# Designing a minibinder against L-threonylcarbamoyladenylate synthase

The surface covered by the binder lay near the C-terminal end of the target, a stretch of short helices and loops bearing both charged and nonpolar side chains. The target was L-threonylcarbamoyladenylate synthase from a Bacteroidia bacterium, possibly just one domain of it. Every structure and binding outcome here came from computation, with nothing measured.

Target sequence: MNTSEHIHNCISTLKNNETILFPTDTVLGLGCDANSDTAVEKIINLKDRNDKQGFIVLVSSIEELHKYVKDVPIEAKSLIEETDKPLSIIYPKGKNVSKKVLAENGSIAIRIVKSGFAHELLSNYQKAIIATSVNLSGEPPAISLGEVPESILKAVDYVVNLPLPSDKQLQASTIIKVNSEGKTEIIRE

Starting binder, 63 residues: MRFEIDGVPVELFKKGNQYFLWAYYRDPEGERRSRLFPVPPVESEEEFREFLEEVREELRRLR

This is the structural model for those sequences.
């Protein structure tokens, strides 16, 4: 099955409020439409209901980012445009996503995916997709399909089966936080 | 469907129109491990047997 067929099937799955397992610009992602309460709950249940569950909202462009945050400070925009590495930014207030994706204080972590399968999927879907690591609580994230926990693979609704990307996709994203005044703080390099 | 490859238990299962093979083996240190092998699109029993040979070779490397 080629990339185009996988994108089509992923979009159909996402529109049905279902879950996908797909390659991201970092590691394998377990994801769904970011505004689907039903699908987000499925992911929470698949991951053993870990309270420290980290959801990252994926979008394909700065234009799409504006759908999910009220303001994108100039400093954040500059970082997004200048980086050639995966970058996740925590914004103080998210919108147009499931409340289960937001932190308790309403903040939202978003990454613009600039290339690869996930970029093509997001560009065609034109809505945000959440992603979280493919692991059970306390286990390392899967970077390839061979490492996916059996319970997750059996329960996820659609699996993207494509050749693994280069070692550079094994890199975790940089995480920065933006406060309401536009100041940034590095959380993880 | 469950069977064995060189004594390694495997399970073939379907998700939609895709097939996956789950293998349950012991690594060289004796630890229980599992490994997923996505089944490529196959149009014949011969192509499926070729896939199983690739799984057999990979399991030899993992064990």
């Amino acid at each position: 099955m080629n990339t185009s067929e996988h994108i089509h099937n992923c979009i159909s799955t996402l529109k049905n409020n279902e879950t996908i397992l797909f390659p991201t610009d970092t590691v394998l992602g377990l994801g769904c439409d970011a505004n689907s309460d039903t699908a987000v709950e499925k992911i929470i249940n698949l991951k053993d209901r870990n309270d420290k569950q980290g959801f990252i909202v994926l979008v394909s462009s700065i234009e799409e980012l504006h759908k999910y945050v009220k303001d994108v400070p100039i400093e954040a925009k500059s970082l997004i445009e200048e980086t050639d590495k995966p970058l996740s930014i925590i914004y103080p207030k998210g919108k147009n996503v499931s409340k289960k994706v937001l932190a308790e204080n309403g903040s939202i972590a978003i990454r613009i995916v600039k290339s690869g399968f996930a970029h093509e999927l997001l560009s065609n879907y034109q809505k945000a997709i959440i992603a979280t690591s493919v692991n059970l609580s306390g286990e390392p994230p899967a970077i390839s399909l061979g490492e996916v926990p059996e319970s997750i693979l059996k329960a996820v609704d659609y699996v993207v089966n494509l050749p693994l990307p280069s070692d550079k996709q094994l890199q975790a994203s940089t995480i920065i936080k933006v406060n309401s005044e536009g100041k940034t703080e590095i959380i993880r390099e | 469907m469950r069977f064995e490859i060189d004594g390694v238990p495997v399970e073939l299962f379907k998700k939609g129109n895709q097939y996956f093979l789950w293998a349950y083996y012991r690594d060289p240190e004796g630890e229980r491990r599992s490994r997923l092998f996505p089944v490529p699109p196959v149009e014949s029993e011969e192509e499926f047997r070729e896939f199983l040979e690739e799984v057999r070779e990979e399991l030899r490397r993992l064990r």

Each round made substitutions in the best binder so far, called the baseline, and was compared with it.

## Round 1: W22→F + L62→R

Relative to the starting design, W22→F + L62→R greatly strengthened the predicted association. The start had no reliable placement, whereas now F22, on binder strand 3, rested against target E150 and L153. R62, in the binder's helix, made no lasting target contact. That suggested the smaller ring mattered more, although neither substitution was tested alone. This design became the baseline.

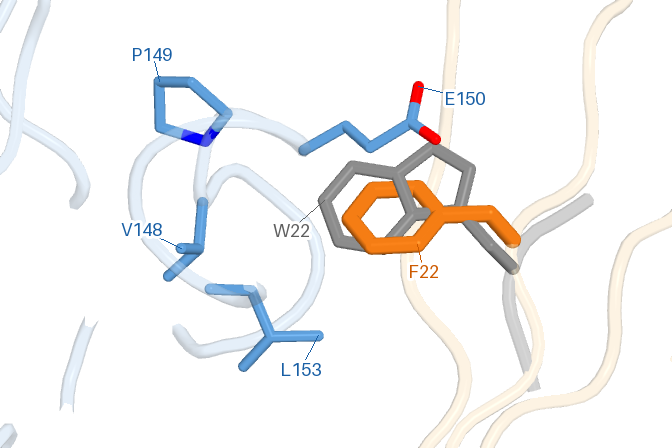
W22→F beside target E150 and L153, with the old side chain gray, the new one orange and target residues blue. Each close-up shows one of several predicted models, with close polar atoms joined by dashes; the text counts only contacts that most of the models share.

## Round 2: R35→K

When R35→K was introduced, modelled binding held about steady. Both side chains on strand 4 lay against target G146, and lysine added a hydrogen bond to its backbone. Binder K15 and F22 gained packing on target V159 and K154, respectively, but L36 lost its backbone bond to target G146 and P38 left target N161. Gains and losses perhaps cancelled, and R35 stayed.

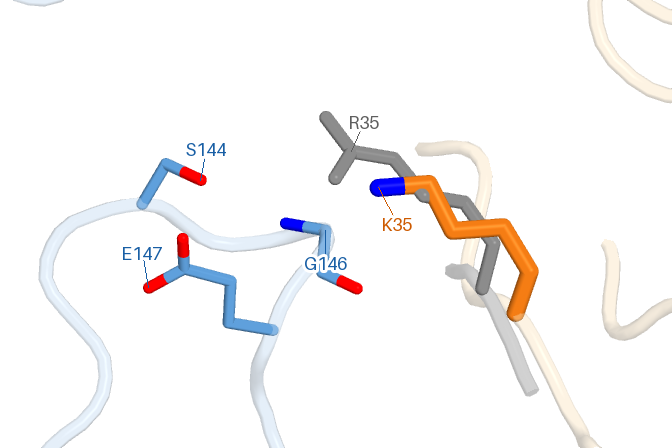
R35→K near target S144, G146 and E147.

## Round 3: Y24→F + L36→N

The binder with Y24→F + L36→N was expected to bind less avidly than the baseline. Removing the hydroxyl at position 24, on strand 3, cost a hydrogen bond to target E150. On strand 4, N36 bonded to the backbone of target L145 but gave up leucine's packing on L145 and G146. Either loss could have been responsible, and the pair was dropped.

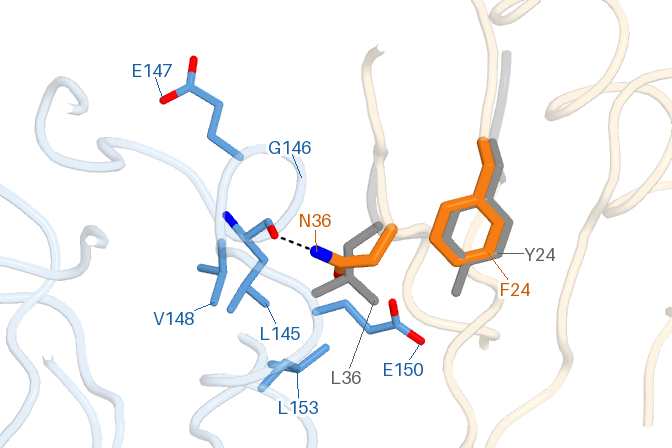
Y24→F + L36→N with target L145, G146, E150 and L153.

## Round 4: E11→Q

E11→Q sharply weakened the computed association. On strand 2, E11 had formed a salt bridge with target K154, despite sitting near the like-charged target E150. Neutral glutamine lost the bridge and only grazed E150. The attraction apparently outweighed the repulsion, and E11 was retained.

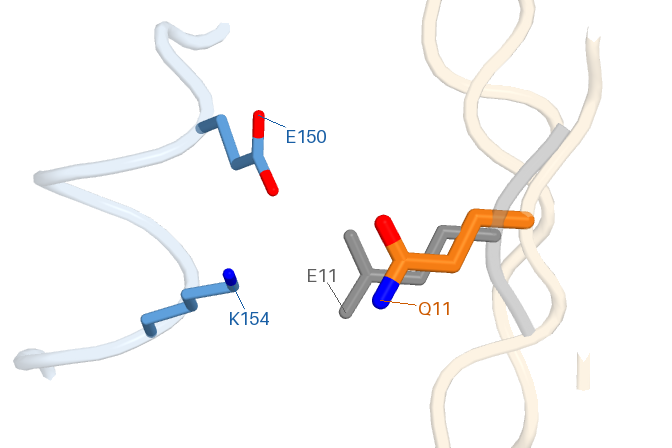
E11→Q beside target E150 and K154.

## Round 5: F13→L + F20→I

With F13→L + F20→I, predicted binding became far looser. F13 on strand 2 had lain against target K154, and F20 on strand 3 against target L153 and V159. The variant could not be placed with confidence. Smaller aliphatic side chains may have covered this patch poorly, but their effects could not be separated. Both were discarded.

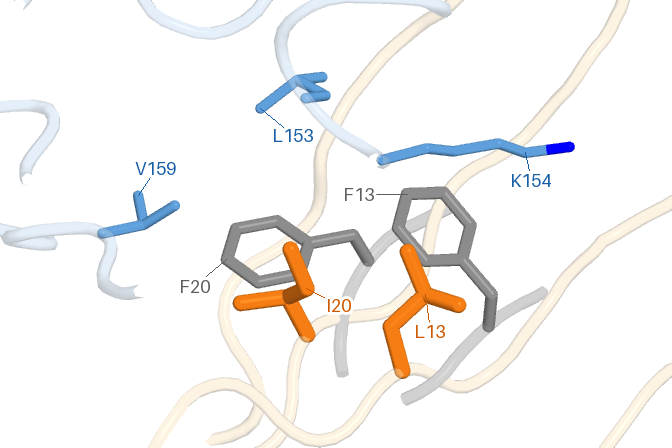
F13→L + F20→I with target L153, K154 and V159.

## Round 6: P38→H

The P38→H binder was expected to bind much less avidly. Proline, on strand 4, had touched target L145 and N161. Histidine kept the N161 contact and added a hydrogen bond there, but left L145. The nonpolar contact, or proline's rigidity, was probably worth more than the new bond, so P38 remained.

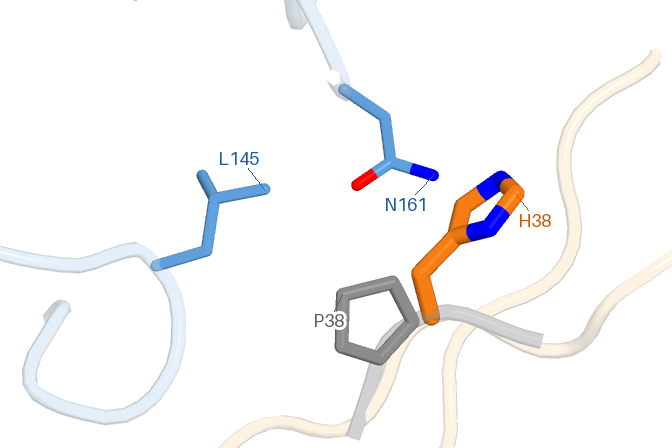
P38→H near target L145 and N161.

## Round 7: F13→Y

Relative to the baseline, F13→Y strengthened the predicted association. Tyrosine lay against target K154 as phenylalanine had, and binder K15 gained contact with target V159. That contact had also appeared in rounds 2 and 3 without an overall gain, so the contacts did not fully explain the result. Y13 joined the baseline.

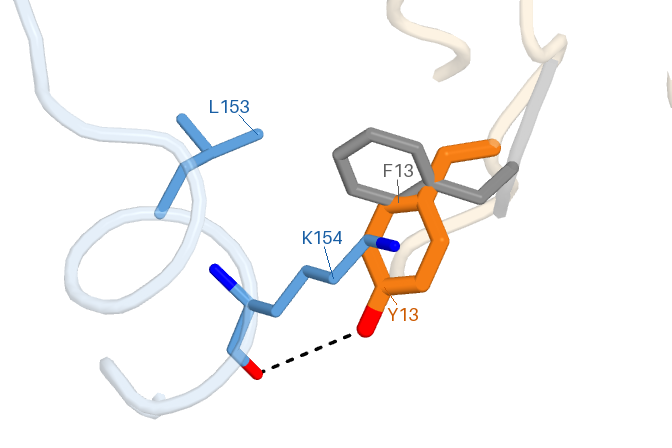
F13→Y beside target L153 and K154.

## Round 8: R35→I + L36→T

Introducing R35→I + L36→T gave looser modelled binding. I35 still touched target G146. T36 preserved the backbone bond to G146 and the packing on G146 and L153, but no longer reached target L145. As in round 3, a shorter reach or greater polarity at position 36 was a plausible cause, though not an isolated one. Neither substitution was kept.

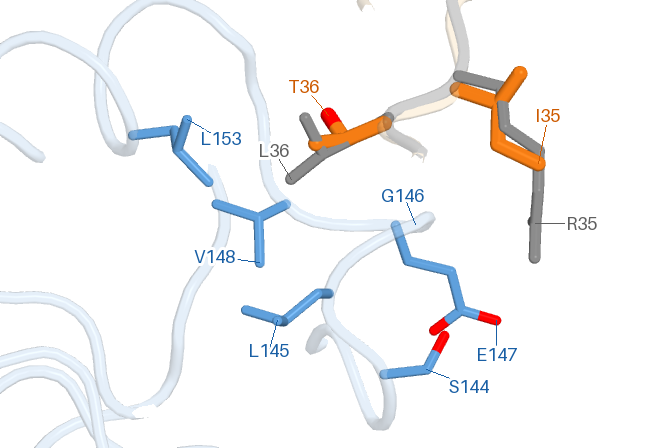
R35→I + L36→T with target L145, G146 and L153.

## Round 9: K15→G

The binder carrying K15→G was predicted to bind far less avidly. From strand 2, K15 had hydrogen-bonded to the backbone of target L153, K154 and V156 while lying against K154 and V159. Lysine suits such a site, since its amino group can serve the carbonyls exposed at a helix end. Glycine offered no side chain and may also have loosened the strand. No dependable binding arrangement emerged, and K15 stayed.

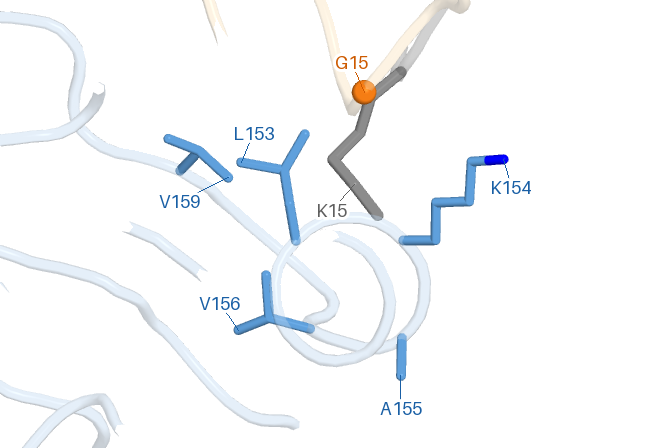
K15→G laid onto the earlier design's pose, near target L153, K154, V156 and V159.

## Round 10: Y13→W + Q18→H

Y13→W + Q18→H greatly weakened the computed association. Y13 had rested on target K154, and Q18, on strand 3, had hydrogen-bonded to the backbone of target V159. The model became unsure where the binder sat, leaving no new contacts to interpret. The baseline was unchanged.

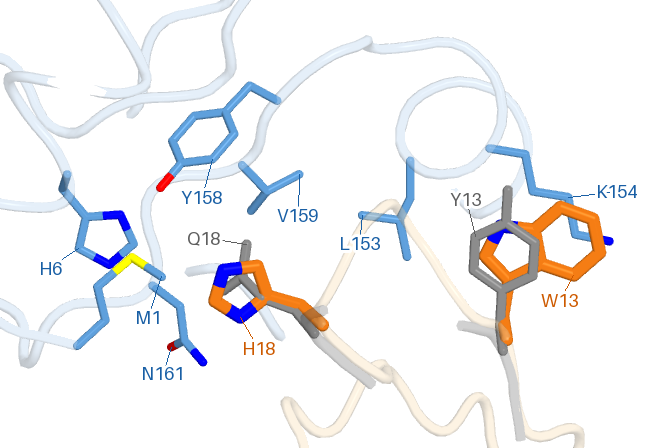
Y13→W + Q18→H with target L153, K154 and V159.

## Round 11: Y13→W

With Y13→W alone, predicted binding was looser. Tryptophan still met target K154, but binder K15 lost contact with target V159, perhaps because the bulkier ring shifted the strand. The decline was milder than in round 10, implying that Q18→H had added harm there. Y13 was retained.

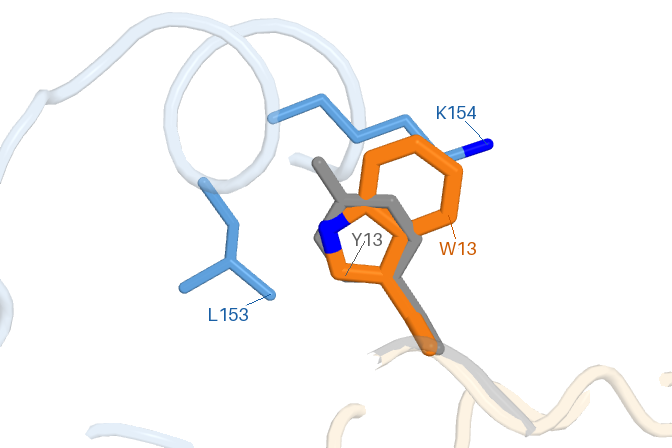
Y13→W beside target L153 and K154.

## Round 12: F22→H

The F22→H binder was expected to bind much less avidly than the baseline. F22 had been nestled against target E150, L153 and K154, and with histidine no convincing complex formed. A polar ring probably suited leucine and the carbon stems of the charged residues poorly. F22 stayed.

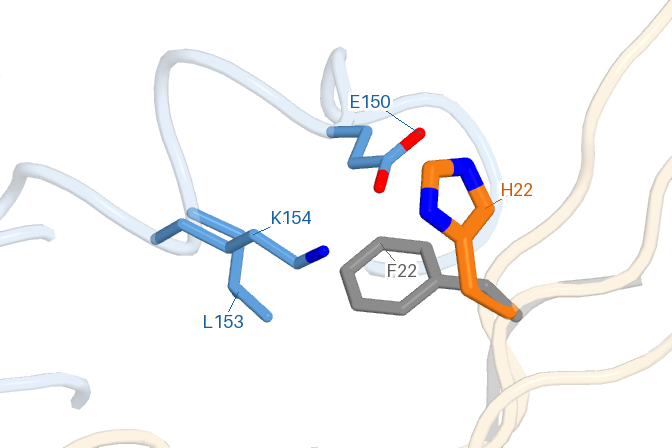
F22→H laid onto the earlier design's pose, near target E150, L153 and K154.

## Round 13: F22→M

F22→M left the predicted association essentially unaltered. Methionine touched only target E150, while binder Y13 gained packing and a hydrogen bond there. Binder K15 traded its packing on target K154 and V159 for V156, and the E11 salt bridge disappeared. The interface seemed able to rearrange around a flexible nonpolar side chain, but without a gain the baseline kept F22.

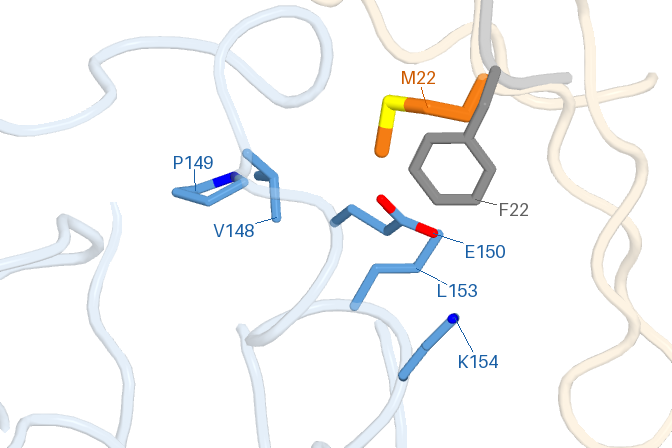
F22→M with target E150, L153 and K154.

## Round 14: F22→D

Introducing F22→D made modelled binding far looser, and the binder's position became uncertain. Aspartate removed the ring that had covered target L153 and would have put a negative charge near target E150. Together, the variants suggested that position 22 needed a nonpolar side chain of moderate size. D22 was discarded.

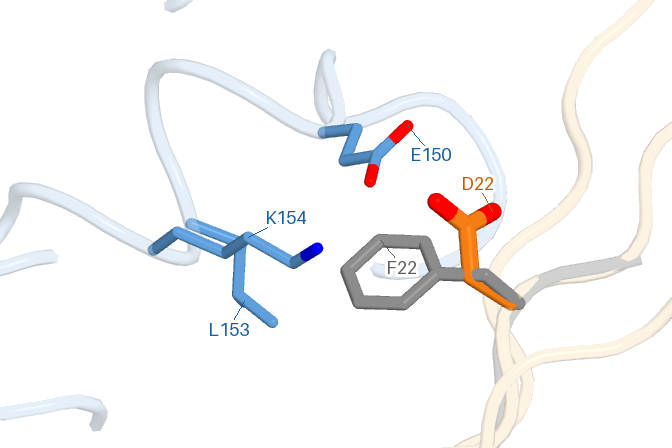
F22→D laid onto the earlier design's pose, near target E150, L153 and K154.

## Round 15: Y13→D

The binder with Y13→D was predicted to bind far less avidly. Aspartate replaced the ring's packing on target K154 with a salt bridge, and binder K15 lost contact with target V159. An exposed charge pair apparently could not replace a suitably sized ring along the lysine's stem. Y13 remained.

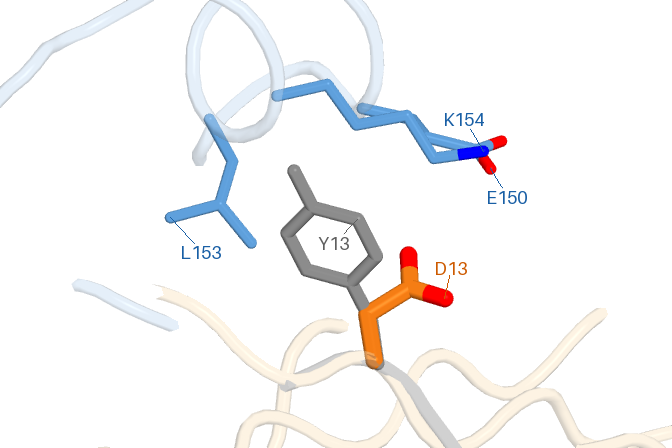
Y13→D near target E150, L153 and K154.

## Round 16: E11→D + R35→L

Relative to the baseline, E11→D + R35→L weakened the computed association. The shorter D11 lost the salt bridge to target K154 yet stayed near the negative charge of target E150. L35 touched target G146 as arginine had. The lost bridge was a likely cause, though L35 could have contributed, and both were dropped.

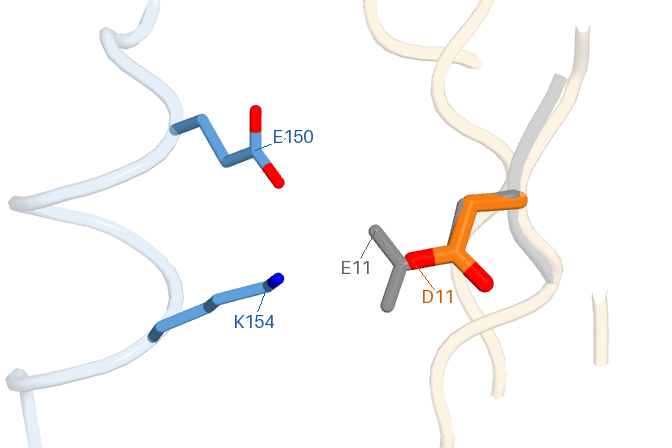
E11→D beside target E150 and K154.

## Round 17: S34→E

When S34→E was introduced, predicted binding tightened. Serine, on strand 4, had made no persistent target contact, while the longer glutamate hydrogen-bonded to the backbone of target E150. A carboxylate can accept a bond from an exposed amide at the start of a helix, which may have outweighed the nearby like charge of E150. E34 entered the baseline.

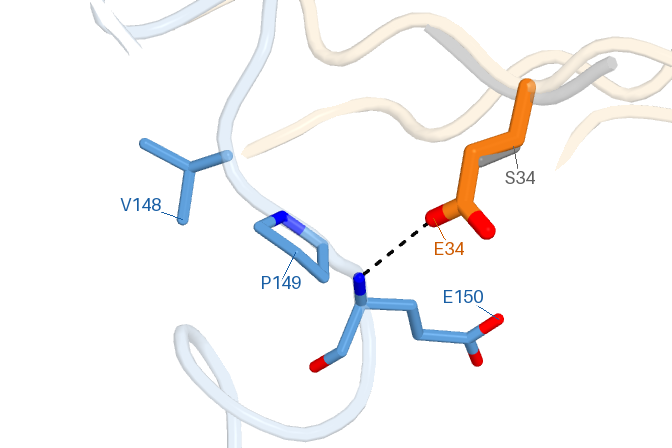
S34→E near target V148, P149 and E150.

## Round 18: E11→I

The E11→I binder was expected to bind much less avidly. Isoleucine only brushed target E150 and could not bridge to target K154, and binder K15 lost its packing on K154 and V159. This again suggested a need for both charge and reach at position 11, so E11 stayed.

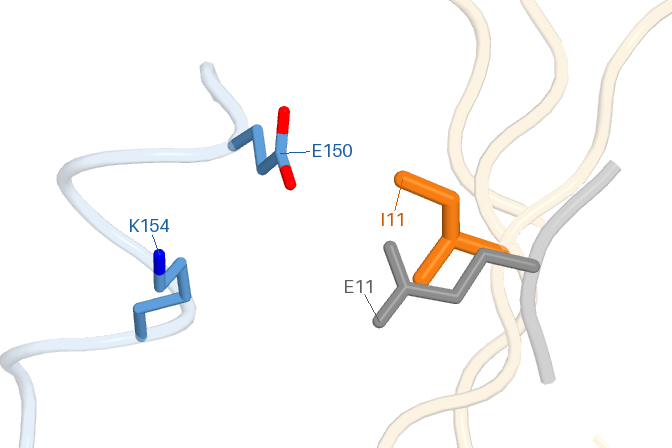
E11→I beside target E150 and K154.

## The final design and the target's preferences

The best design came from round 17 and carried F13→Y + W22→F + S34→E + L62→R. It had a confidently modelled interface and was predicted to bind far better than the start.

Final binder: MRFEIDGVPVELYKKGNQYFLFAYYRDPEGERRERLFPVPPVESEEEFREFLEEVREELRRRR

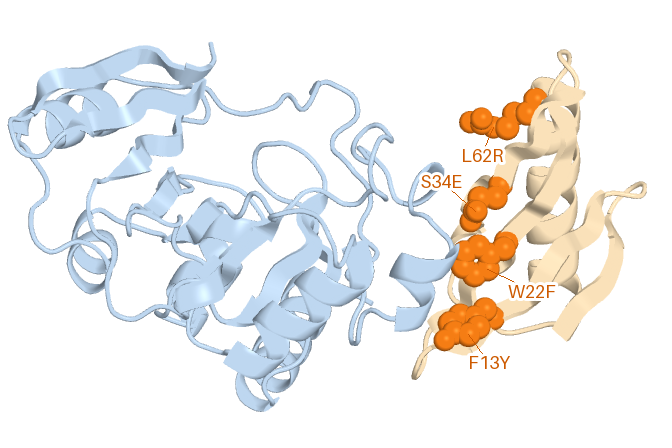
The final complex, with the target pale blue, the binder pale orange and side chains that differ from the start as orange spheres.

The predictions favored a sheet presenting nonpolar side chains to target L145, L153 and V159 and to the stems of E150 and K154. Binder position 22 worked with phenylalanine or methionine, and position 13 did best with tyrosine. P38 was worth keeping, as were probably F20, Y24 and L36, although these were changed only in pairs. Position 35 accepted arginine or lysine.

Among polar contacts, the predictions favored side chains long enough to reach the target's backbone: K15 to L153, K154 and V156, E34 to E150, and probably Q18 to V159. Position 11 preferred glutamate, paired with target K154.

They disfavored histidine or aspartate at binder position 22, tryptophan or aspartate at 13, glycine at 15 and a neutral residue at 11. Trading nonpolar packing for a new hydrogen bond or salt bridge generally did not pay, whereas a nearby like charge could be tolerated when the same side chain made a useful bond.